User: The target is a nonstructural protein from unclassified Microviridae, and the binder is a nanobody, numbered sequentially along its chain.
Target sequence: MIYKIYSIFDAKVEAYLAPIFLRSHGEAIRSFEGAALDEKSQFHRNAEDYTLFHLGEFDDSTALFQMEMIPVPLAKAHEVLARQASAA
Starting nanobody, the first parent sequence: QVQLQESGGGLVQAGDSLRLSCTTSGSTFIIYATGWFRQAPGEEREFGASITRDGITEYADSVKGRFTISRDNAKNTVYLQMNSLKAEDTAVYYCAALIGFGTSKEEAYDYWGQGTQVTVSS

The predicted pose of the binder on its target:
């Protein structure tokens, strides 16, 4: 099975959080947007610090990774909040 | 596939402590966070605590300061240490695994245990 690999960059710490494994960019973006809109989450409270990235793929049948040359940005938490505020 | 099994529930007196365990199996590398939720009789299930793979913890206000969530990665086990238990802590406690984000929202959790009863008598 092929998993897509994602992580969140924390600009305050200048580091990526532990990677997660999902099936599509759409799933990753929806999950990240839900977290950013959750008032109790760090992605809401400190939204300016967090960006979602695609890192690559992992095939669990071969143990092989196929990684992006550099992380590819997908969404920023503060932009999610800004869109929600405009839609209201 | 991920499977979760809770243990450590039971009957205790108010003021006592109890430690719950949540053991995970299967494709555990996909788990980003493990959370504890609870459901009292006649109430909706509510968030208690969560811990991410990075060790970031989150607590509901009702348990903050009394409950501590921790993880032993070598055992694929997450613990909920519950101190200073009160009658209102009586509930079925569920552990759940999150493969995405949104650690305090029950609808974001993908895999659930069957629950363990905790009863606190006064």
């Amino acid at each position: 099975m092929i998993y897509k690999i994602y992580s969140i960059f924390d600009a305050k710490v200048e580091a990526y959080l532990a990677p997660i494994f999902l099936r599509s960019h759409g799933e990753a973006i929806r999950s990240f947007e839900g977290a950013a809109l959750d008032e109790k989450s760090q992605f809401h409270r400190n939204a300016e610090d967090y960006t979602l990235f695609h890192l690559g793929e992992f095939d669990d049948s071969t143990a092989l990774f196929q990684m992006e040359m550099i992380p590819v940005p997908l969404a920023k938490a503060h932009e999610v909040l800004a869109r929600q505020a405009s839609a209201a | 596939q991920v499977q979760l099994q809770e243990s450590g529930g039971g009957l205790v007196q108010a003021g006592d402590s109890l430690r719950l365990s949540c053991t995970t199996s299967g494709s555990t590398f996909i788990i980003y966070a493990t959370g504890w939720f609870r459901q009292a009789p006649g109430e909706e299930r509510e968030f208690g605590a969560s811990i991410t793979r990075d060790g970031i913890t989150e607590y509901a206000d009702s348990v903050k300061g009394r409950f501590t969530i921790s993880r032993d990665n070598a055992k694929n086990t997450v613990y909920l240490q519950m101190n200073s238990l009160k009658a209102e802590d009586t509930a079925v406690y569920y552990c759940a695994a999150l493969i995405g984000f949104g650690t305090s929202k029950e609808e974001a959790y993908d895999y659930w245990g069957q629950g363990t009863q905790v009863t606190v008598s006064s």
The structures and the effects on binding are all computed, judged from how a structure prediction model scores the interface, and none is measured. Take Lys105Tyr first, late in CDR3. What happens when that lysine becomes a tyrosine?

Reply: The variant is a poorer predicted binder than the parent sequence, which stays as it is. In the parent, the binder's Lys105 lies against the target's Asp38. Tyr105 has no confidently modelled position. A likely reason is charge: lysine is positive and suits a negative aspartate, while tyrosine is neutral.

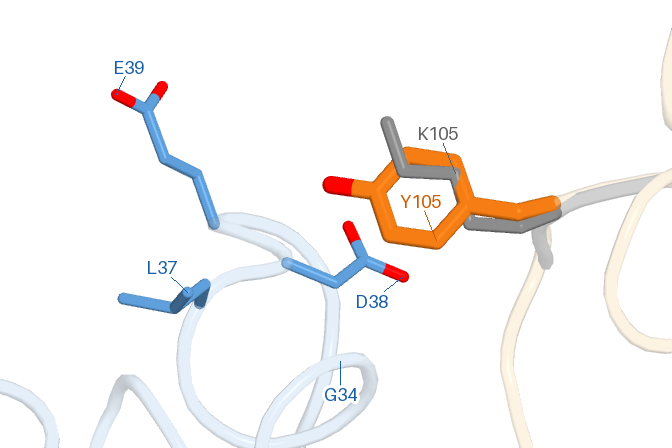
Lys105Tyr in close-up, with the old side chain in gray, the new one in orange and target residues Gly34, Leu37, Asp38 and Glu39 in blue, the variant being laid onto the earlier design's pose. In every panel, a dashed line is a polar contact in that particular model; some don't hold up in repeat predictions, and the text doesn't count them.

User: Now the middle of CDR3. What does Phe101Trp do, swapping one aromatic residue for a larger one?

Reply: It is predicted to be beneficial, and Trp101 is carried forward into the parent sequence. Phe101 already touches the target's Ile8, Ile20, Ser31, Phe32 and Leu52, and its backbone hydrogen-bonds to Ser31. Trp101 keeps all of that and adds Phe43. The binder's Asp54 loses its contact with Leu17, but the wider aromatic surface on a largely hydrophobic patch probably outweighs this.

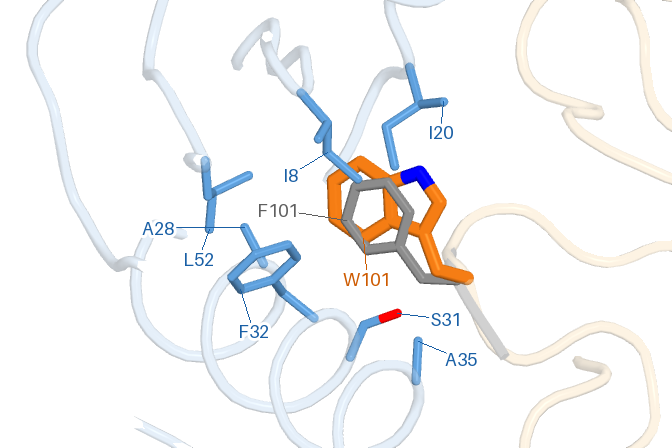
Phe101Trp in close-up, with target residues Ile8, Ile20, Ala28, Ser31, Phe32, Ala35 and Leu52.

User: Next is a pair, Tyr32Trp/Ile99Val. One change is in CDR1 and the other at the start of the CDR3 contact region. How does the variant compare?

Reply: Predicted affinity falls, so neither change is kept. Tyr32 rests on the target's Ile20, whereas Trp32 moves to Ala18. Val99 still reaches Leu22, as Ile99 does, though it is a smaller side chain. The binder's Ser27 even gains a hydrogen bond to the target's Tyr3. The two changes were made together, so the drop can't be assigned to either one.

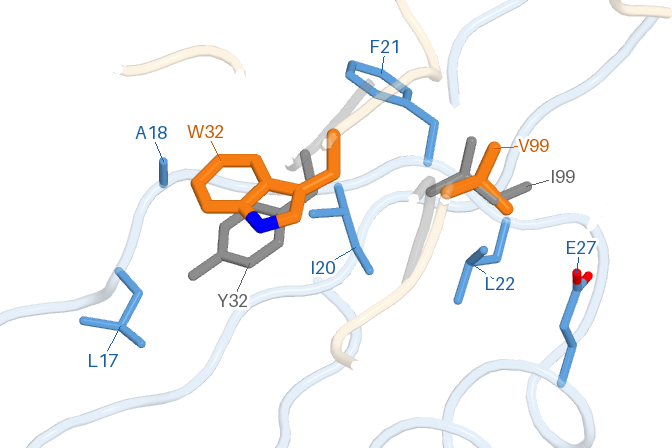
Tyr32Trp and Ile99Val in close-up, with target residues Leu17, Ala18, Ile20, Phe21, Leu22 and Glu27.

User: What about Ile30Met in CDR1, one hydrophobic side chain for another?

Reply: The variant is predicted to be deleterious, and Ile30 stays. Both side chains touch the same target residue, Tyr3, so the contacts don't explain the loss. Methionine is the more flexible of the two and may pay more to be held in place, but that is only a general possibility.

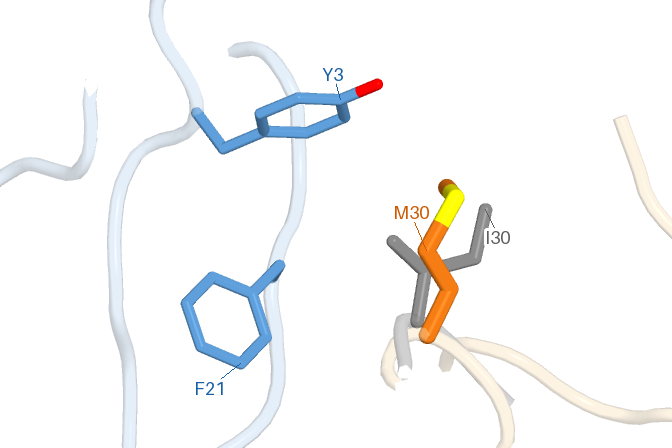
Ile30Met in close-up, with target residues Tyr3 and Phe21.

User: Back to CDR3 for another pair, Gly102Glu/Ser104Gly. One position gains a charged side chain and the other loses its side chain. What is the result?

Reply: This variant is a better predicted binder, and both changes join the parent sequence. Gly102 makes only marginal contact with the target's Ala35, while Glu102 lies against Ser31, Gly34 and Ala35. There are costs: Ser104's hydrogen bond to Asp38 goes, as do Lys105's contact with Asp38 and Arg53's hydrogen bond to the backbone of Pro19. Asp54 touches Leu17 again. The new contacts at 102 may drive the gain, but the pair doesn't show how much each change contributes.

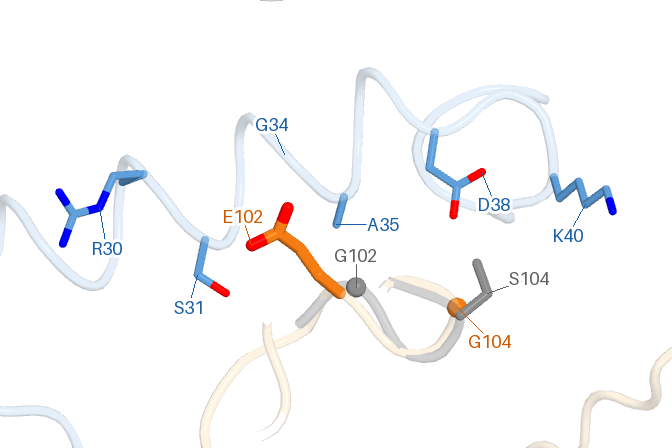
Gly102Glu and Ser104Gly in close-up, with target residues Arg30, Ser31, Gly34, Ala35, Asp38 and Lys40.

User: Does Phe29Trp in CDR1 help, given that a larger aromatic is available there too?

Reply: It is predicted to be neutral, so Phe29 remains in the parent sequence. Trp29 touches the same three target residues as Phe29: Tyr3, Phe21 and Phe58. The neighboring Ile30 loses its contact with Tyr3. The extra size seems to bring no new contact here, which fits the lack of change.

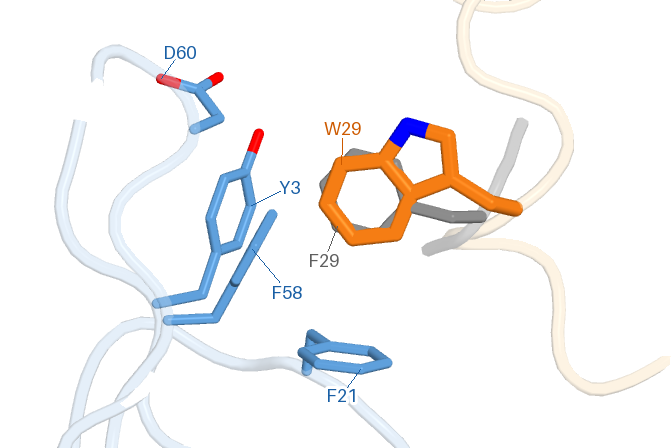
Phe29Trp in close-up, with target residues Tyr3, Phe21, Phe58 and Asp60.

User: Glu102 is now in the parent. What if it becomes proline, Glu102Pro?

Reply: The change is predicted to destabilize the complex strongly, and Glu102 stays. Pro102 has no lasting contact with the target, so those to Ser31, Gly34 and Ala35 all go. Asp54 also loses Leu17 and its hydrogen bond to the backbone of Ala18. A few contacts appear elsewhere, including Trp101 on Ser7 and Thr103 on Ala35, without making up for it. Proline's rigid ring may not suit the loop at this point.

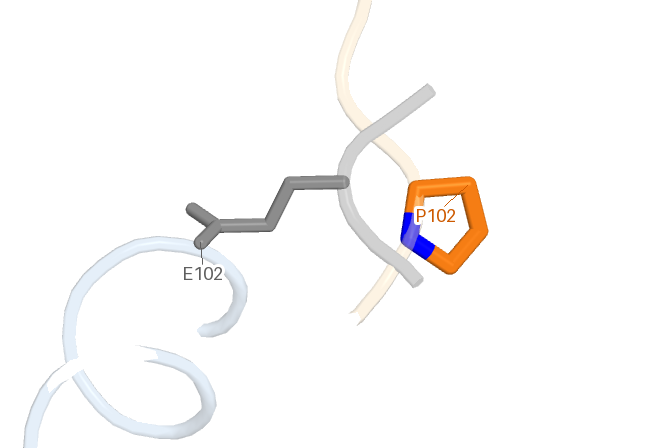
Glu102Pro in close-up, with the old binder laid onto the new pose and no target residue close enough to be drawn.

User: Consider Ile99Thr/Trp101Leu, which makes two CDR3 side chains smaller at once.

Reply: Predicted affinity falls sharply, and the parent sequence is unchanged. Neither new side chain is placed with confidence. In the parent, Ile99 touches Leu22, and Trp101 spans Tyr6, Ile8, Ile20, Ala28, Ser31, Phe32, Phe43 and Leu52 on the target. Giving up that broad aromatic surface probably hurts, though the variant can't separate its effect from that of Thr99.

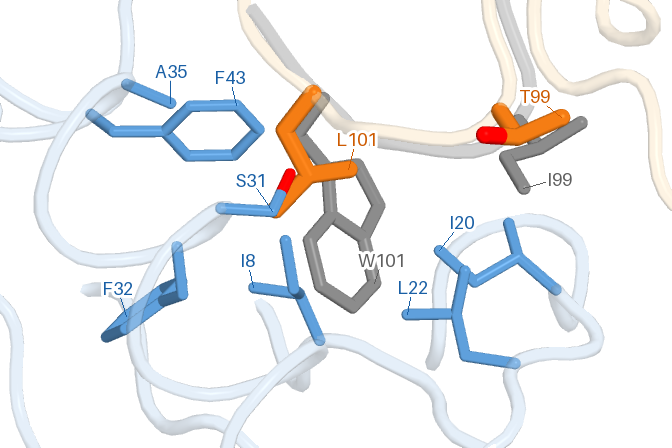
Ile99Thr and Trp101Leu in close-up, with target residues Ile8, Ile20, Leu22, Ser31, Phe32, Ala35 and Phe43, the variant being laid onto the earlier design's pose.

User: And Ile99Arg on its own, replacing a hydrophobic side chain with a positive one?

Reply: The variant is predicted to be beneficial, and Arg99 is carried forward. Arg99 keeps the contact with the target's Leu22 and adds a salt bridge with Glu27. It also sits near Arg23, a like charge that should count against it. The attraction to Glu27 presumably more than offsets that repulsion.

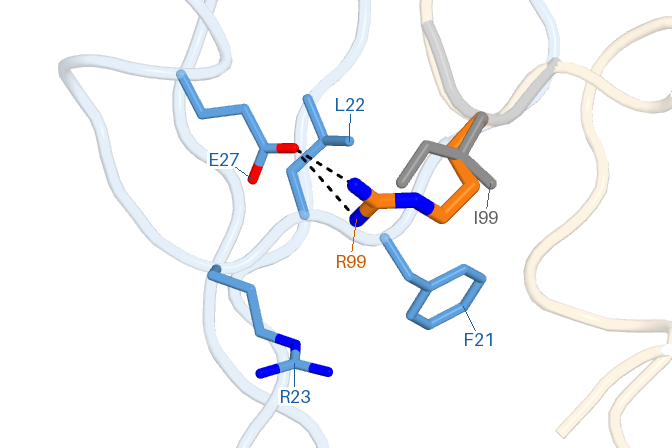
Ile99Arg in close-up, with target residues Phe21, Leu22, Arg23 and Glu27.

User: Then how does Arg99Gln/Glu102Thr fare, with both charges replaced by neutral polar side chains?

Reply: It is a much poorer predicted binder, so both charged residues stay. Gln99 loses the salt bridge with Glu27 and only grazes Ile20, Phe21 and Leu22. Thr102 touches the same target residues as Glu102: Ser31, Gly34 and Ala35. The visible loss is therefore at 99, but losing the charge at 102 may matter too, and the pair leaves that open.

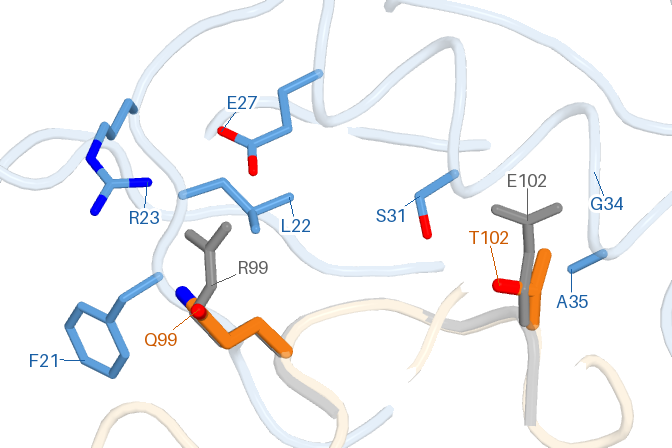
Arg99Gln and Glu102Thr in close-up, with target residues Phe21, Leu22, Arg23, Glu27, Ser31, Gly34 and Ala35.

User: What if the positive charge at 99 is kept but the side chain changes, as in Arg99Lys?

Reply: The predicted effect is neutral, and Arg99 is retained. Lys99 shows neither the contact with Leu22 nor the salt bridge with Glu27, and it is still near the like-charged Arg23. On contacts alone a loss would be expected. Perhaps a positive charge in the neighborhood of Glu27 is enough, even without a defined salt bridge.

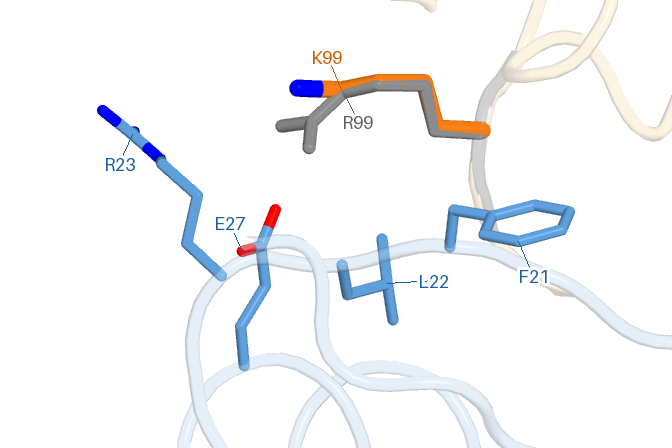
Arg99Lys in close-up, with target residues Phe21, Leu22, Arg23 and Glu27.

User: Return to CDR1 with Phe29Ile. Can a hydrophobic side chain without a ring do the job?

Reply: Not according to the prediction: the variant is deleterious, and Phe29 stays. Ile29 holds on to the target's Phe21 but loses Tyr3 and Phe58. Isoleucine is smaller and has no ring to offer these aromatic residues, which may account for the drop.

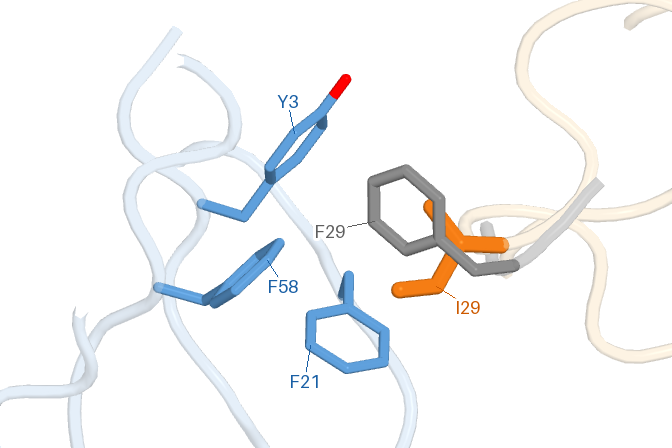
Phe29Ile in close-up, with target residues Tyr3, Phe21 and Phe58.

User: Phe29Lys puts a long, charged side chain at the same place. What does that do?

Reply: It is predicted to destabilize the complex, and the parent sequence stands. Lys29 touches only Tyr3, losing Phe21 and Phe58, while Trp101 picks up a contact with Leu22. A charged side chain is probably a poor replacement for an aromatic one among these largely hydrophobic neighbors.

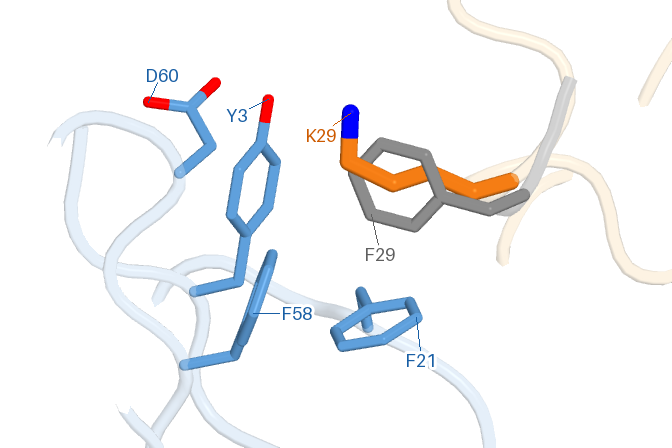
Phe29Lys in close-up, with target residues Tyr3, Phe21, Phe58 and Asp60.

User: At 102 again, Glu102Asn is close in character but shorter and uncharged. Is it tolerated?

Reply: The variant is a poorer predicted binder, and Glu102 is kept. Asn102 still touches Gly34 and Ala35 and gains a hydrogen bond to Ser31, while Trp101 adds Ser7. By contacts alone this looks no worse, so they don't explain the result. The lost negative charge is one possible cause.

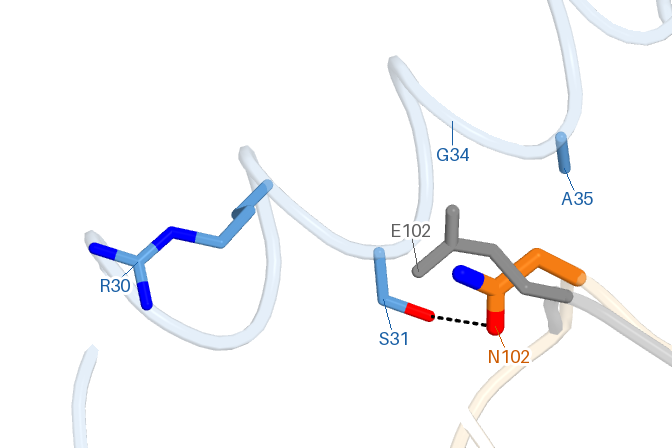
Glu102Asn in close-up, with target residues Arg30, Ser31, Gly34 and Ala35.

User: How about Phe29Tyr, which keeps the ring and adds a hydroxyl?

Reply: Predicted affinity is about the same, and Phe29 remains. Tyr29 stays on Phe21 and Phe58 but gives up Tyr3, while the binder's Tyr32 gains Ala18. Keeping an aromatic ring seems to be what matters here.

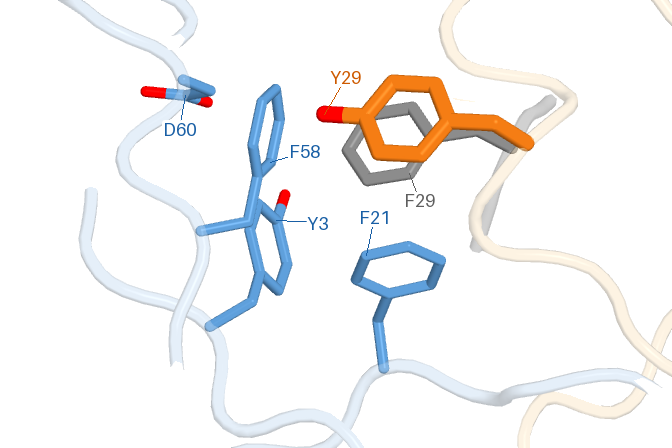
Phe29Tyr in close-up, with target residues Tyr3, Phe21, Phe58 and Asp60.

User: Arg99Met keeps a long side chain at 99 but drops the charge. Does length suffice?

Reply: It appears not, as the change is predicted to be deleterious and Arg99 stays. Met99 still lies on Leu22 and escapes the like charge of Arg23, but it has no salt bridge with Glu27. That points to the positive charge as the useful feature.

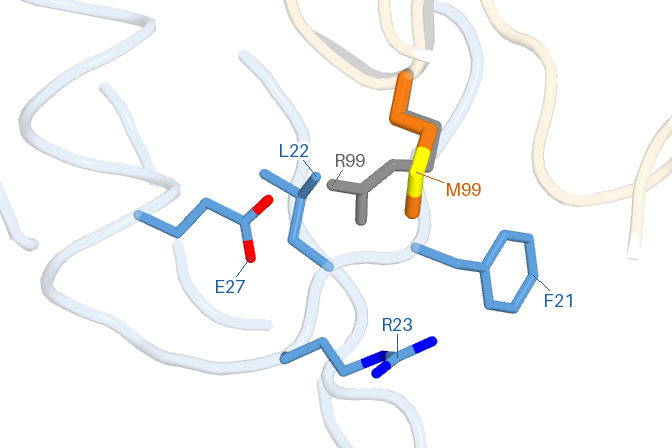
Arg99Met in close-up, with target residues Phe21, Leu22, Arg23 and Glu27.

User: Would a hydrophobic residue work at 102, as in Glu102Leu?

Reply: This one is also predicted to lower affinity, so Glu102 stays. Leu102 touches Gly34 and Asp38 but loses Ser31 and Ala35. A greasy side chain beside a charged aspartate is a plausible mismatch.

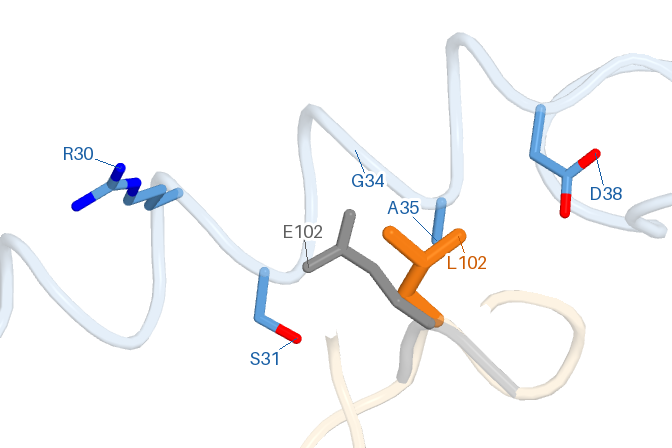
Glu102Leu in close-up, with target residues Arg30, Ser31, Gly34, Ala35 and Asp38.

User: Over in CDR2, Glu58 sits near the target's Asp38, also negative. Does Glu58Thr relieve that?

Reply: It removes the like charge, yet the predicted effect is neutral and Glu58 is kept. Thr58 makes no lasting contact with the target, so any relief from repulsion appears to be small or balanced by something the contacts don't show.

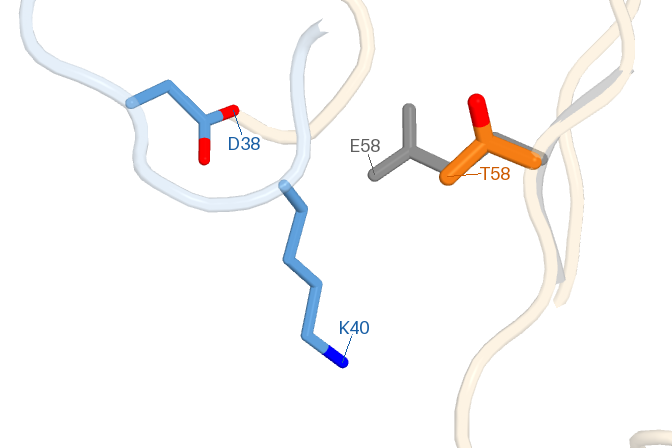
Glu58Thr in close-up, with target residues Asp38 and Lys40.

User: So which sequence is the overall best, and what does this target want from a binder?

Reply: The best is the current parent sequence, which carries Ile99Arg, Phe101Trp, Gly102Glu and Ser104Gly and is a far better predicted binder than the starting nanobody.
Final nanobody: QVQLQESGGGLVQAGDSLRLSCTTSGSTFIIYATGWFRQAPGEEREFGASITRDGITEYADSVKGRFTISRDNAKNTVYLQMNSLKAEDTAVYYCAALRGWETGKEEAYDYWGQGTQVTVSS

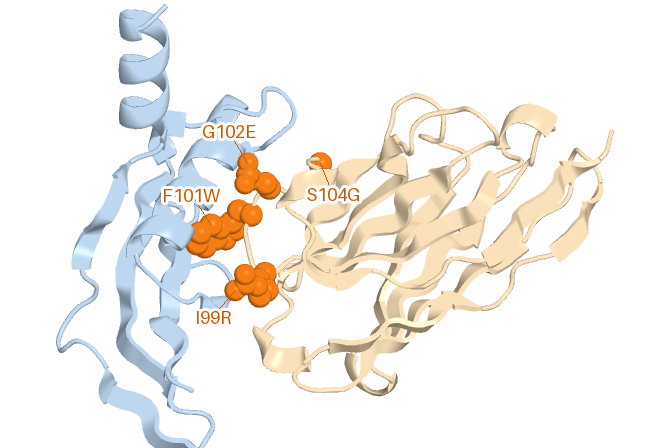
The whole final complex, with the target in pale blue, the binder in pale orange and the side chains that differ from the start as orange spheres.

User: And the lessons, position by position?

Reply: The predictions favor a broad aromatic at 101, where tryptophan meets the target's hydrophobic patch around Ile8, Ile20, Phe32, Phe43 and Leu52. At 29 they favor an aromatic ring facing Tyr3, Phe21 and Phe58: phenylalanine, tyrosine and tryptophan score alike, while isoleucine and lysine lose.

At 99 they favor a positive charge near Glu27. Arginine and lysine are equivalent, and methionine is worse. At 102, glutamate is preferred over asparagine, leucine and especially proline, although it arrived together with Ser104Gly and its contacts don't fully show why it does well.

Ile30 is better left alone than changed to methionine. Lys105 beat tyrosine in the starting nanobody, but its contact with Asp38 is absent from the final model, so its present role is unclear. Tyr32 was changed only alongside Ile99, which leaves its own contribution open. Position 58 tolerates threonine. Asp54, on Leu17 and Ala18, and Ile56, on Gln42, also contribute contacts but were never varied.

What to avoid, then, is losing the ring at 29, the positive charge at 99 or the glutamate at 102, and shrinking 101 and 99 together.